# Mutational analysis of a minibinder designed against nitrous oxide reductase

The target was nitrous oxide reductase from Mesonia, possibly a single domain of it.

Target sequence: MKKLVAIFSFITLVSCSKEKQPIAYGEDSCDFCKMTIVDQIHGAEIVTDKGKVYKFDALECLIDFKHEMSKEKPEQFFTNHYLVPSELISAQTAVYLISENIPSPMGEFITAFPNREQAQKVQQEKGGAIYTWDEILDQQQN

Starting binder sequence: DDDIVYYVEYYYYEFKYYAKYFDPGRKALKRLIYFYDQYKAGKLTAEQLRRRIEALRRTFRRKLRRRLRRQ

Predicted complex (target, then binder):
Amino acid sequence: MKKLVAIFSFITLVSCSKEKQPIAYGEDSCDFCKMTIVDQIHGAEIVTDKGKVYKFDALECLIDFKHEMSKEKPEQFFTNHYLVPSELISAQTAVYLISENIPSPMGEFITAFPNREQAQKVQQEKGGAIYTWDEILDQQQN
Amino acid sequence: DDDIVYYVEYYYYEFKYYAKYFDPGRKALKRLIYFYDQYKAGKLTAEQLRRRIEALRRTFRRKLRRRLRRQ
């Protein structure tokens, strides 16, 4: 009985307060531009250290909102991606294609992929340039 | 809507002025044109266009203030 109590106490402290939430497309509003989020491959999300969730219709809106945050600490960043509409993946480990041949809601044409190989396959058909998360942040700082 | 057209025109010339000297101005101008083309194509309402332009203006003004910050 003592061993079971210790195991359960350890598990419950980690998982309850900092989880991503699904985007309700057609219902949720972007927390930066205030538009309804409808595009299932370009949305984005911040989860704060307090578990507050902010949702965005484009990655550039997430980046702009992050710069305006003063009281809250962003901890986790998520993005929709090209391969599986509505799925959120880590924005920090995703690979990004900027291509005007993939329209986006806020006009930066930034599309996320789970890895470089998948971005390169789409780049062959759509053109554009491939970036890391850090390169996207740097490009949006100018 | 005549009001929205004047609103777009105001920011077009503001961003065009900065586009000569300041990369965020060039990007803002390009994005403004993209949004206006969406509006003309019937893909955005006037209210949706206005909200996108307001977001664009917020981003532009933040970057301009950063550029002008004294060291």
């Amino acid at each position: 009985m003592k061993k079971l109590v210790a195991i359960f106490s350890f598990i419950t402290l980690v998982s309850c307060s900092k989880e991503k939430q699904p985007i309700a497309y057609g219902e949720d509003s972007c927390d930066f531009c205030k538009m309804t989020i409808v595009d299932q491959i370009h949305g984005a999300e911040i989860v704060t250290d307090k578990g507050k969730v902010y949702k965005f219709d484009a990655l550039e809106c997430l980046i702009d909102f992050k710069h305006e945050m003063s009281k809250e600490k962003p901890e986790q960043f998520f993005t929709n991606h090209y391969l599986v509409p509505s799925e959120l993946i880590s924005a920090q480990t995703a690979v990004y294609l900027i291509s005007e041949n993939i329209p986006s809601p806020m006009g930066e044409f930034i599309t996320a992929f789970p890895n470089r190989e998948q971005a390169q396959k789409v780049q062959q058909e759509k053109g554009g340039a491939i970036y890391t998360w850090d390169e996207i942040l740097d490009q949006q700082q100018n | 809507d005549d009001d929205i057209v004047y609103y777009v025109e105001y920011y077009y010339y503001e961003f065009k002025y900065y586009a000569k000297y300041f990369d965020p101005g060039r990007k803002a101008l390009k994005r403004l044109i993209y949004f206006y083309d969406q509006y003309k194509a019937g893909k955005l309402t006037a209210e949706q266009l206005r909200r996108r332009i307001e977001a664009l203006r917020r981003t532009f003004r933040r970057k301009l203030r950063r550029r002008l910050r004294r060291q």

Every structure and binding outcome described here came from computation, and none from measurement.

1. Given R51W+A55W+K63Y, the variant was expected to fall far short of the running best, the starting design, in binding. On binder helix 3, Arg51 had hydrogen-bonded to the backbone of target Lys34, Lys63 to that of target Gln140, and Ala55 had rested against target Phe32 and Cys33. The variant could not be placed reliably, perhaps because tryptophan crowded a space suited to a methyl group.

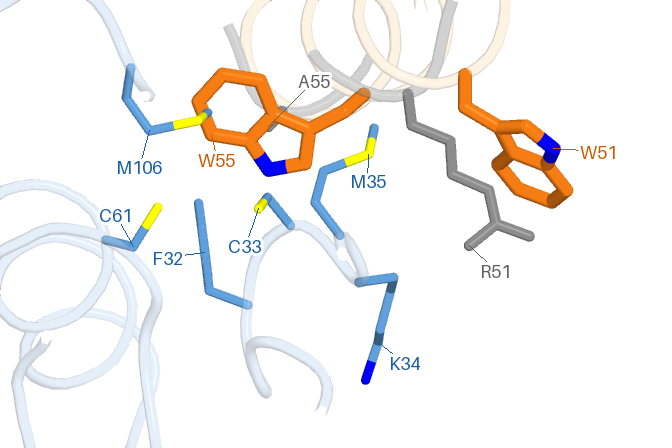
A55W and R51W beside target Phe32, Cys33, Lys34 and Met35, with old side chains in gray, new ones in orange and target residues in blue. Each close-up shows one of several predicted models, with close polar atoms joined by dashes; the discussion ignores those that don't recur across predictions.

2. Predicted binding after R52K+T59F deteriorated sharply. Binder Arg52 had bonded to the backbone of target Pro105 and lain against Met106, while binder Thr59 had hydrogen-bonded to target Asp64. No dependable complex emerged. Lysine retains arginine's charge but has less reach, and phenylalanine offers a carboxylate no hydroxyl.

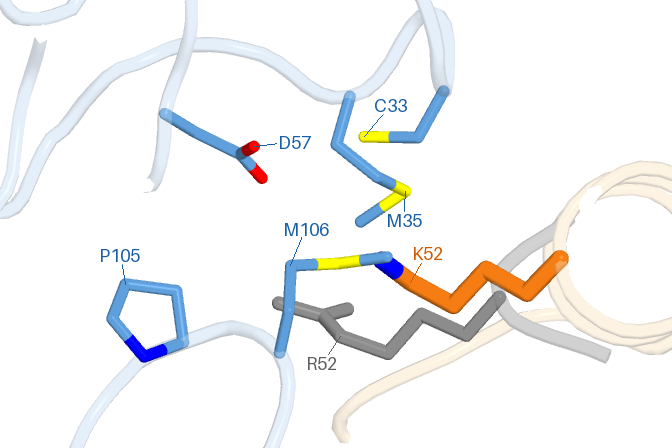
R52K near target Met35, Pro105 and Met106.

3. Against the running best, K30A+R51Q+R52Y+K63M was at a large predicted disadvantage. It removed the salt bridge from Lys30, on binder helix 2, to target Glu100, and replaced three basic residues that had bonded to target backbone. Its placement was uncertain, and the losses could not be separated.

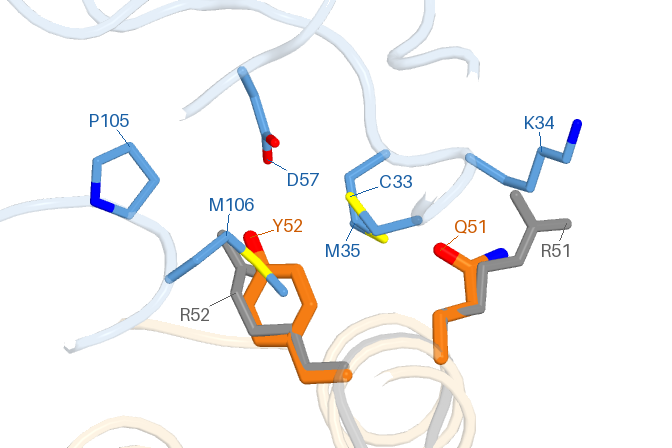
R52Y and R51Q overlaid on the earlier pose, near target Lys34, Met35, Pro105 and Met106.

4. With R31P+T59S+K63I, the variant was expected to bind far less well than the running best. Binder Arg31 had paired with target Glu108 and hydrogen-bonded to the Met106 backbone. Proline can do neither and tends to disrupt helices, which may explain why no convincing pose was found.

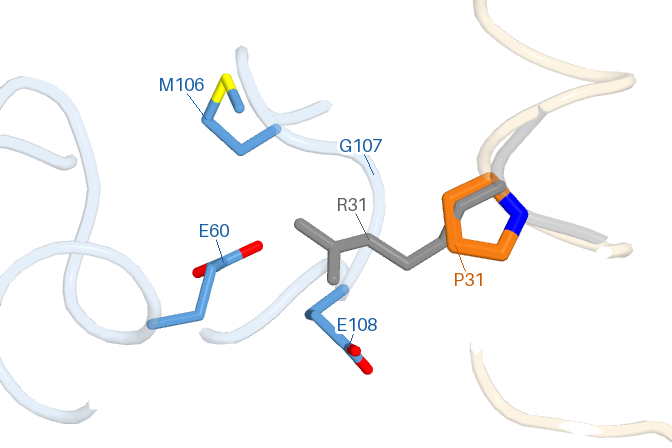
R31P overlaid on the earlier pose, near target Met106, Gly107 and Glu108.

5. Modelled binding after F35L+R51N+R58L+R62Y worsened greatly. Binder Arg58 and Arg62 had formed salt bridges with target Glu68 and Asp64, respectively, and had lain against Phe32 and His67. The complex was unresolved, and neutral side chains probably suited this acidic target helix poorly.

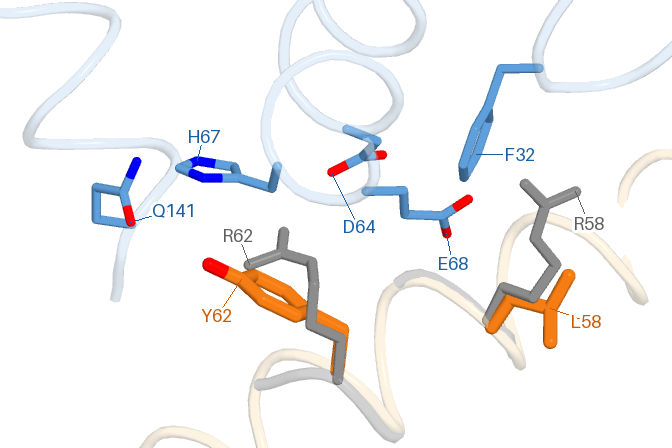
R62Y and R58L overlaid on the earlier pose, near target Phe32, Asp64, His67 and Glu68.

6. Between Y34R+F35I+A55M+R58V and the running best, predicted binding strongly favored the latter. Binder Tyr34 had covered target Gly107 and Phe109, and binder Phe35 had met target Met106. The variant lost both rings, enlarged residue 55 and neutralized residue 58; any of these could account for its lack of a settled pose.

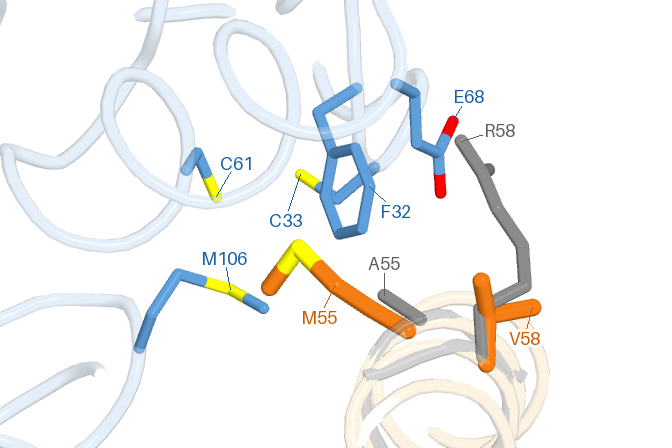
A55M and R58V overlaid on the earlier pose, near target Phe32, Cys33 and Glu68.

7. Given A19G+T59S, the variant was expected to surpass the running best in binding. Binder Ser59 kept the hydrogen bond to target Asp64 but shed threonine's packing against it, suggesting that the hydroxyl mattered more than the methyl. Residue 19, on binder helix 1, had no lasting target contact in either form. Neither mutation could be credited alone, and both were carried forward.

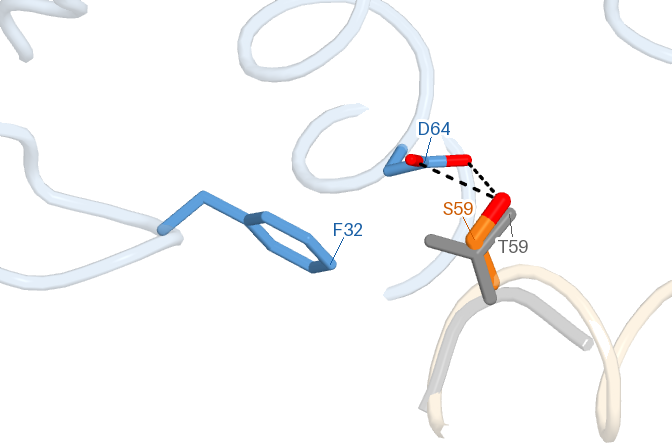
T59S beside target Phe32 and Asp64.

8. Computed binding after K27F+Y34S+R52F+K63T declined steeply. Binder Lys27 had only grazed target Gln139, but Tyr34 in the running best also bonded to the backbone of target Ser104. Serine was probably too short to fill that role, and phenylalanine could not reproduce the hydrogen bond of binder Arg52. No trustworthy pose resulted.

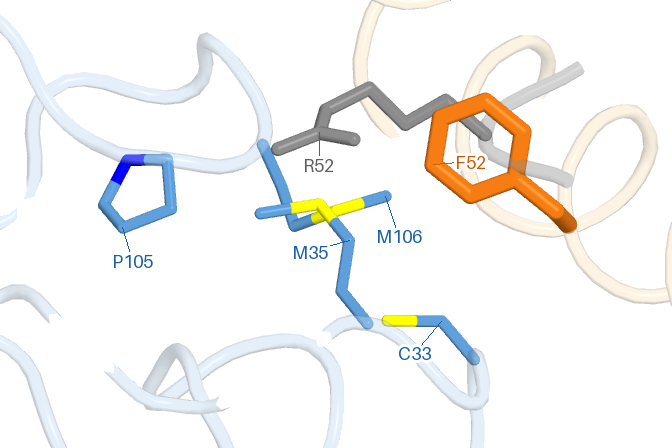
R52F near target Met35, Pro105 and Met106.

9. Y34F+R52G+K63L trailed the running best by a wide margin in predicted binding. The mutations removed the binder groups that had bonded to the backbones of target Ser104, Pro105 and Gln140, and the binder's position became uncertain. Glycine may also have weakened binder helix 3.

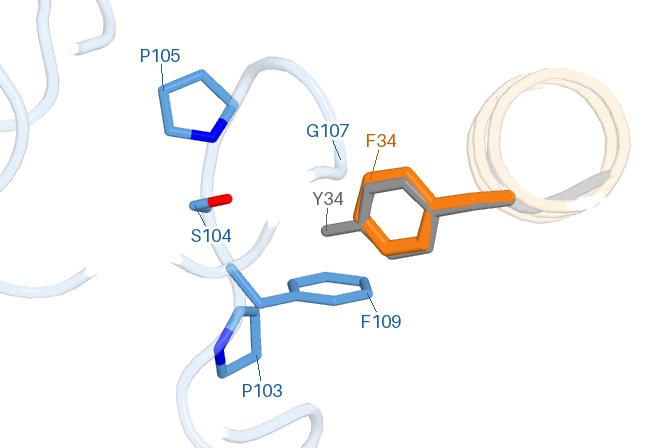
Y34F overlaid on the earlier pose, near target Ser104, Gly107 and Phe109.

10. With Q48M+R58Q+S59A, the variant was expected to fall well below the running best in binding. Binder Gln48 had lain against target Met35, a plausible partner for methionine. However, Gln58 lacked the charge to pair with target Glu68, and Ala59 the hydroxyl for target Asp64. The complex could not be modelled with confidence.

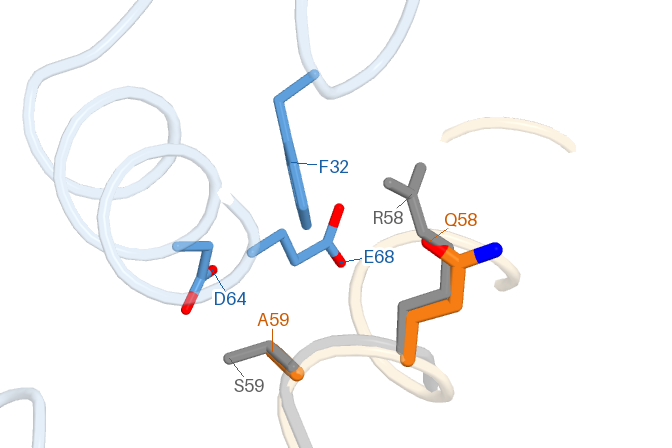
R58Q and S59A overlaid on the earlier pose, near target Phe32, Asp64 and Glu68.

11. Predicted binding after K27L+F35Y+K63D+R66Y deteriorated markedly. Binder Lys27, Lys63 and Arg66 had faced the target's C-terminal residues, with Arg66 hydrogen-bonding to Gln141. No clear pose survived, possibly because positive charge was stripped from this region or because Tyr35 brought a hydroxyl toward the nonpolar target Met106.

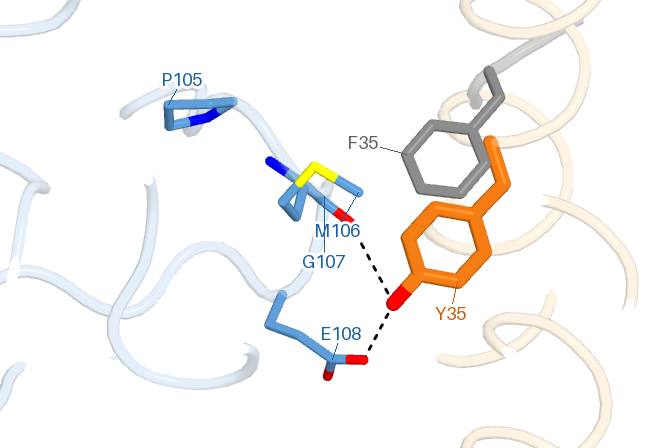
F35Y near target Pro105, Met106 and Gly107.

12. E9R+P24A and the running best were roughly tied in predicted binding. Binder residue 9 stayed clear of the target. Ala24, which has the amide hydrogen that proline lacks, exchanged packing against target Asn142 for a backbone-to-backbone hydrogen bond, without evident benefit. Neither mutation was retained at this stage.

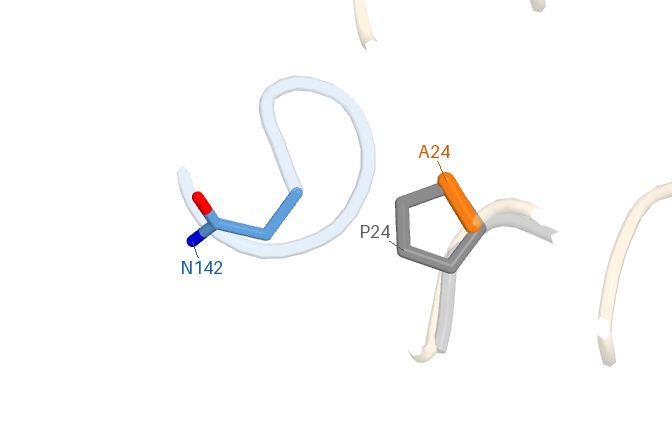
P24A beside target Asn142.

13. Given K30R+Y34F+F35L, the variant was expected to about equal the running best in binding, and it was not adopted. Binder Arg30 lost the salt bridge to target Glu100, and Leu35 left target Met106 and merely brushed Pro105. Binder Phe34 gave up the bond to target Ser104 but kept Gly107 and Phe109 and added Pro103. Binder Arg52 gained a salt bridge to target Asp57 and packing against Pro105, perhaps in compensation. This tolerance suggested that Y34F and F35L were not the main liabilities in variants 9 and 5.

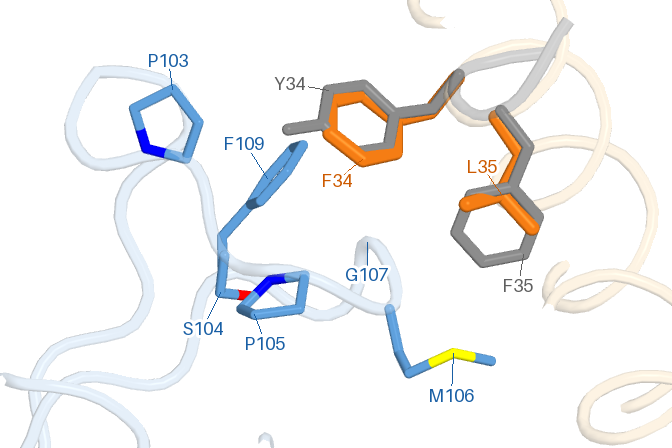
Y34F and F35L near target Pro103, Pro105, Met106, Gly107 and Phe109.

14. Modelled binding after P24A+I53V+R67A improved, and this variant became the running best. Binder Ala24 only skimmed target Asn142, and residues 53 and 67 had no persistent target contact before or after. Binder Lys63 traded its bond to target Gln140 for packing against Gln141 and Asn142. These contacts did not clearly explain the gain.

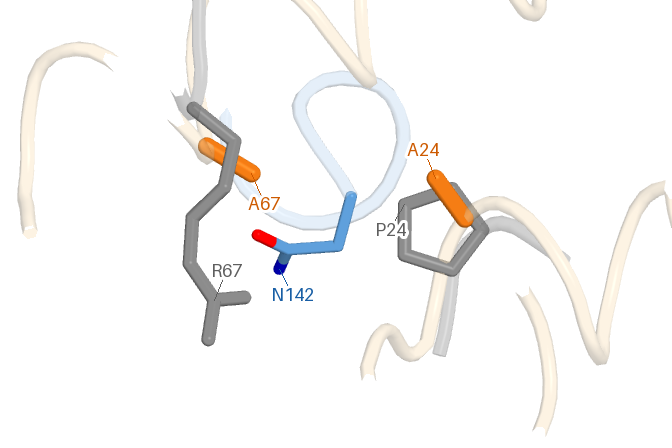
P24A and R67A, with target Asn142.

15. Against the running best, D3A+E14K+F15Y+D23E held the predicted advantage, and all four mutations were kept. The first three, on binder helix 1, made no stable target contact. Binder Glu23 lay against target Asn142, which the shorter aspartate had scarcely reached. That extra reach may have helped, although its effect was not isolated.

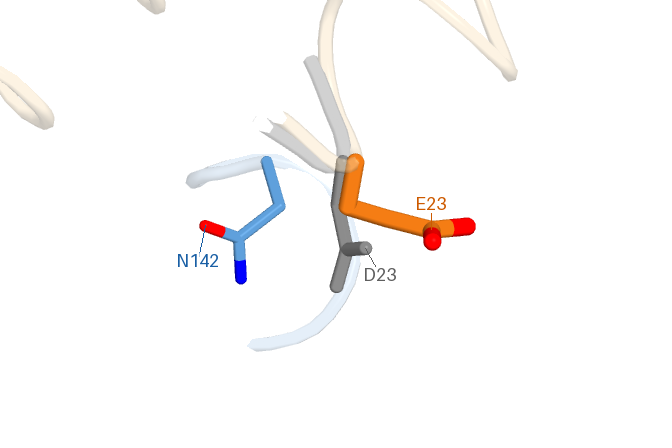
D23E beside target Asn142.

16. With A24D+K63R, the variant was expected to bind much less well than the running best. Binder Asp24 gained a hydrogen bond to target Gln141, and Arg63 bonded to target Gln140 and formed a salt bridge with Glu108. Binder Arg62 also reached the target Gln141 backbone. However, binder Lys27 lost its backbone bonds to target Gln139 and Asn142 and its packing against Asn142. The new polar contacts apparently did not repay this rearrangement around the target's C-terminus.

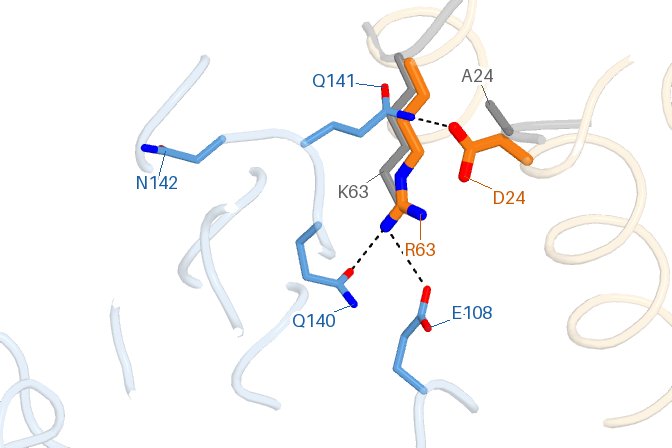
K63R and A24D near target Glu108, Gln140, Gln141 and Asn142.

17. Computed binding after E23Q+A55I+K63S fell substantially, and no reliable pose was obtained. Binder Glu23 and Lys63 had both lain against target Asn142, which Ser63 was probably too short to reach. Isoleucine at binder position 55, like tryptophan and methionine earlier, may have crowded target Phe32 and Cys33.

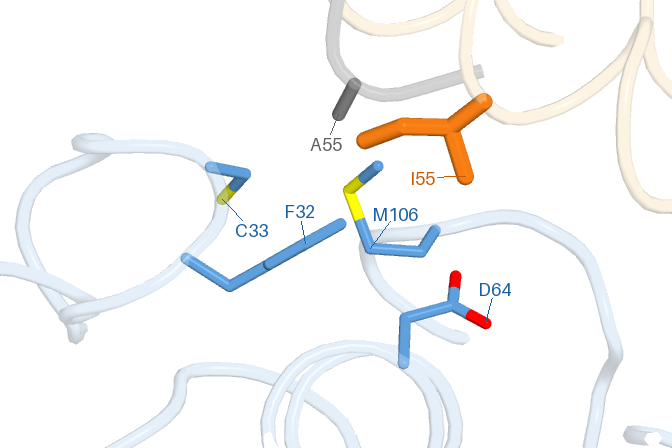
A55I near target Phe32, Cys33 and Met106.

The best design overall was variant 15, carrying D3A+E14K+F15Y+A19G+D23E+P24A+I53V+T59S+R67A. Its modelled interface was confident, and it was predicted to bind far better than the starting design.

Final binder sequence: DDAIVYYVEYYYYKYKYYGKYFEAGRKALKRLIYFYDQYKAGKLTAEQLRRRVEALRRSFRRKLRRALRRQ

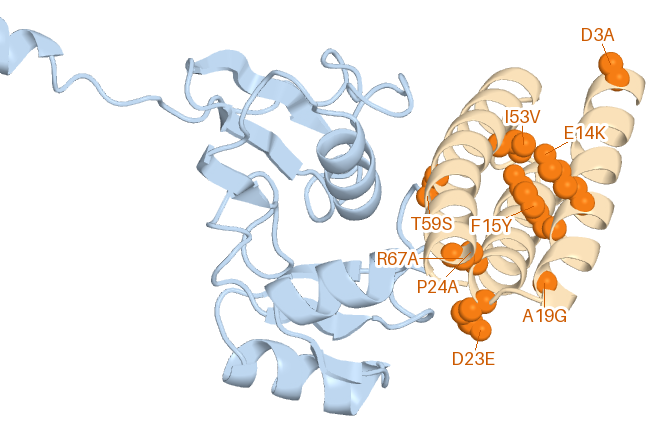
The final complex, with the target in pale blue, the binder in pale orange and side chains differing from the start as orange spheres.

Taken together, the predictions favored a basic face on binder helices 2 and 3. Binder Arg31, Arg58 and Arg62 paired with target Glu108, Glu68 and Asp64, while Arg51 and Arg52 bonded to the backbones of target Lys34 and Pro105. Binder position 55 appeared to need a small side chain against target Phe32 and Cys33, and position 59 a small hydroxyl-bearing one for target Asp64. Binder Lys27, Lys63 and Arg66, together with Glu23, held the target's C-terminus.

The models allowed more latitude at binder position 34, where either tyrosine or phenylalanine covered target Gly107 and Phe109, at position 35, which accepted phenylalanine or leucine, and at position 30, whose salt bridge was dispensable in one variant. They disfavored bulk at 55 and 59, proline at 31, and replacement of the interface arginines or Lys63, even by the other basic residue. Because mutations always came in groups, these preferences remained inferences about individual positions.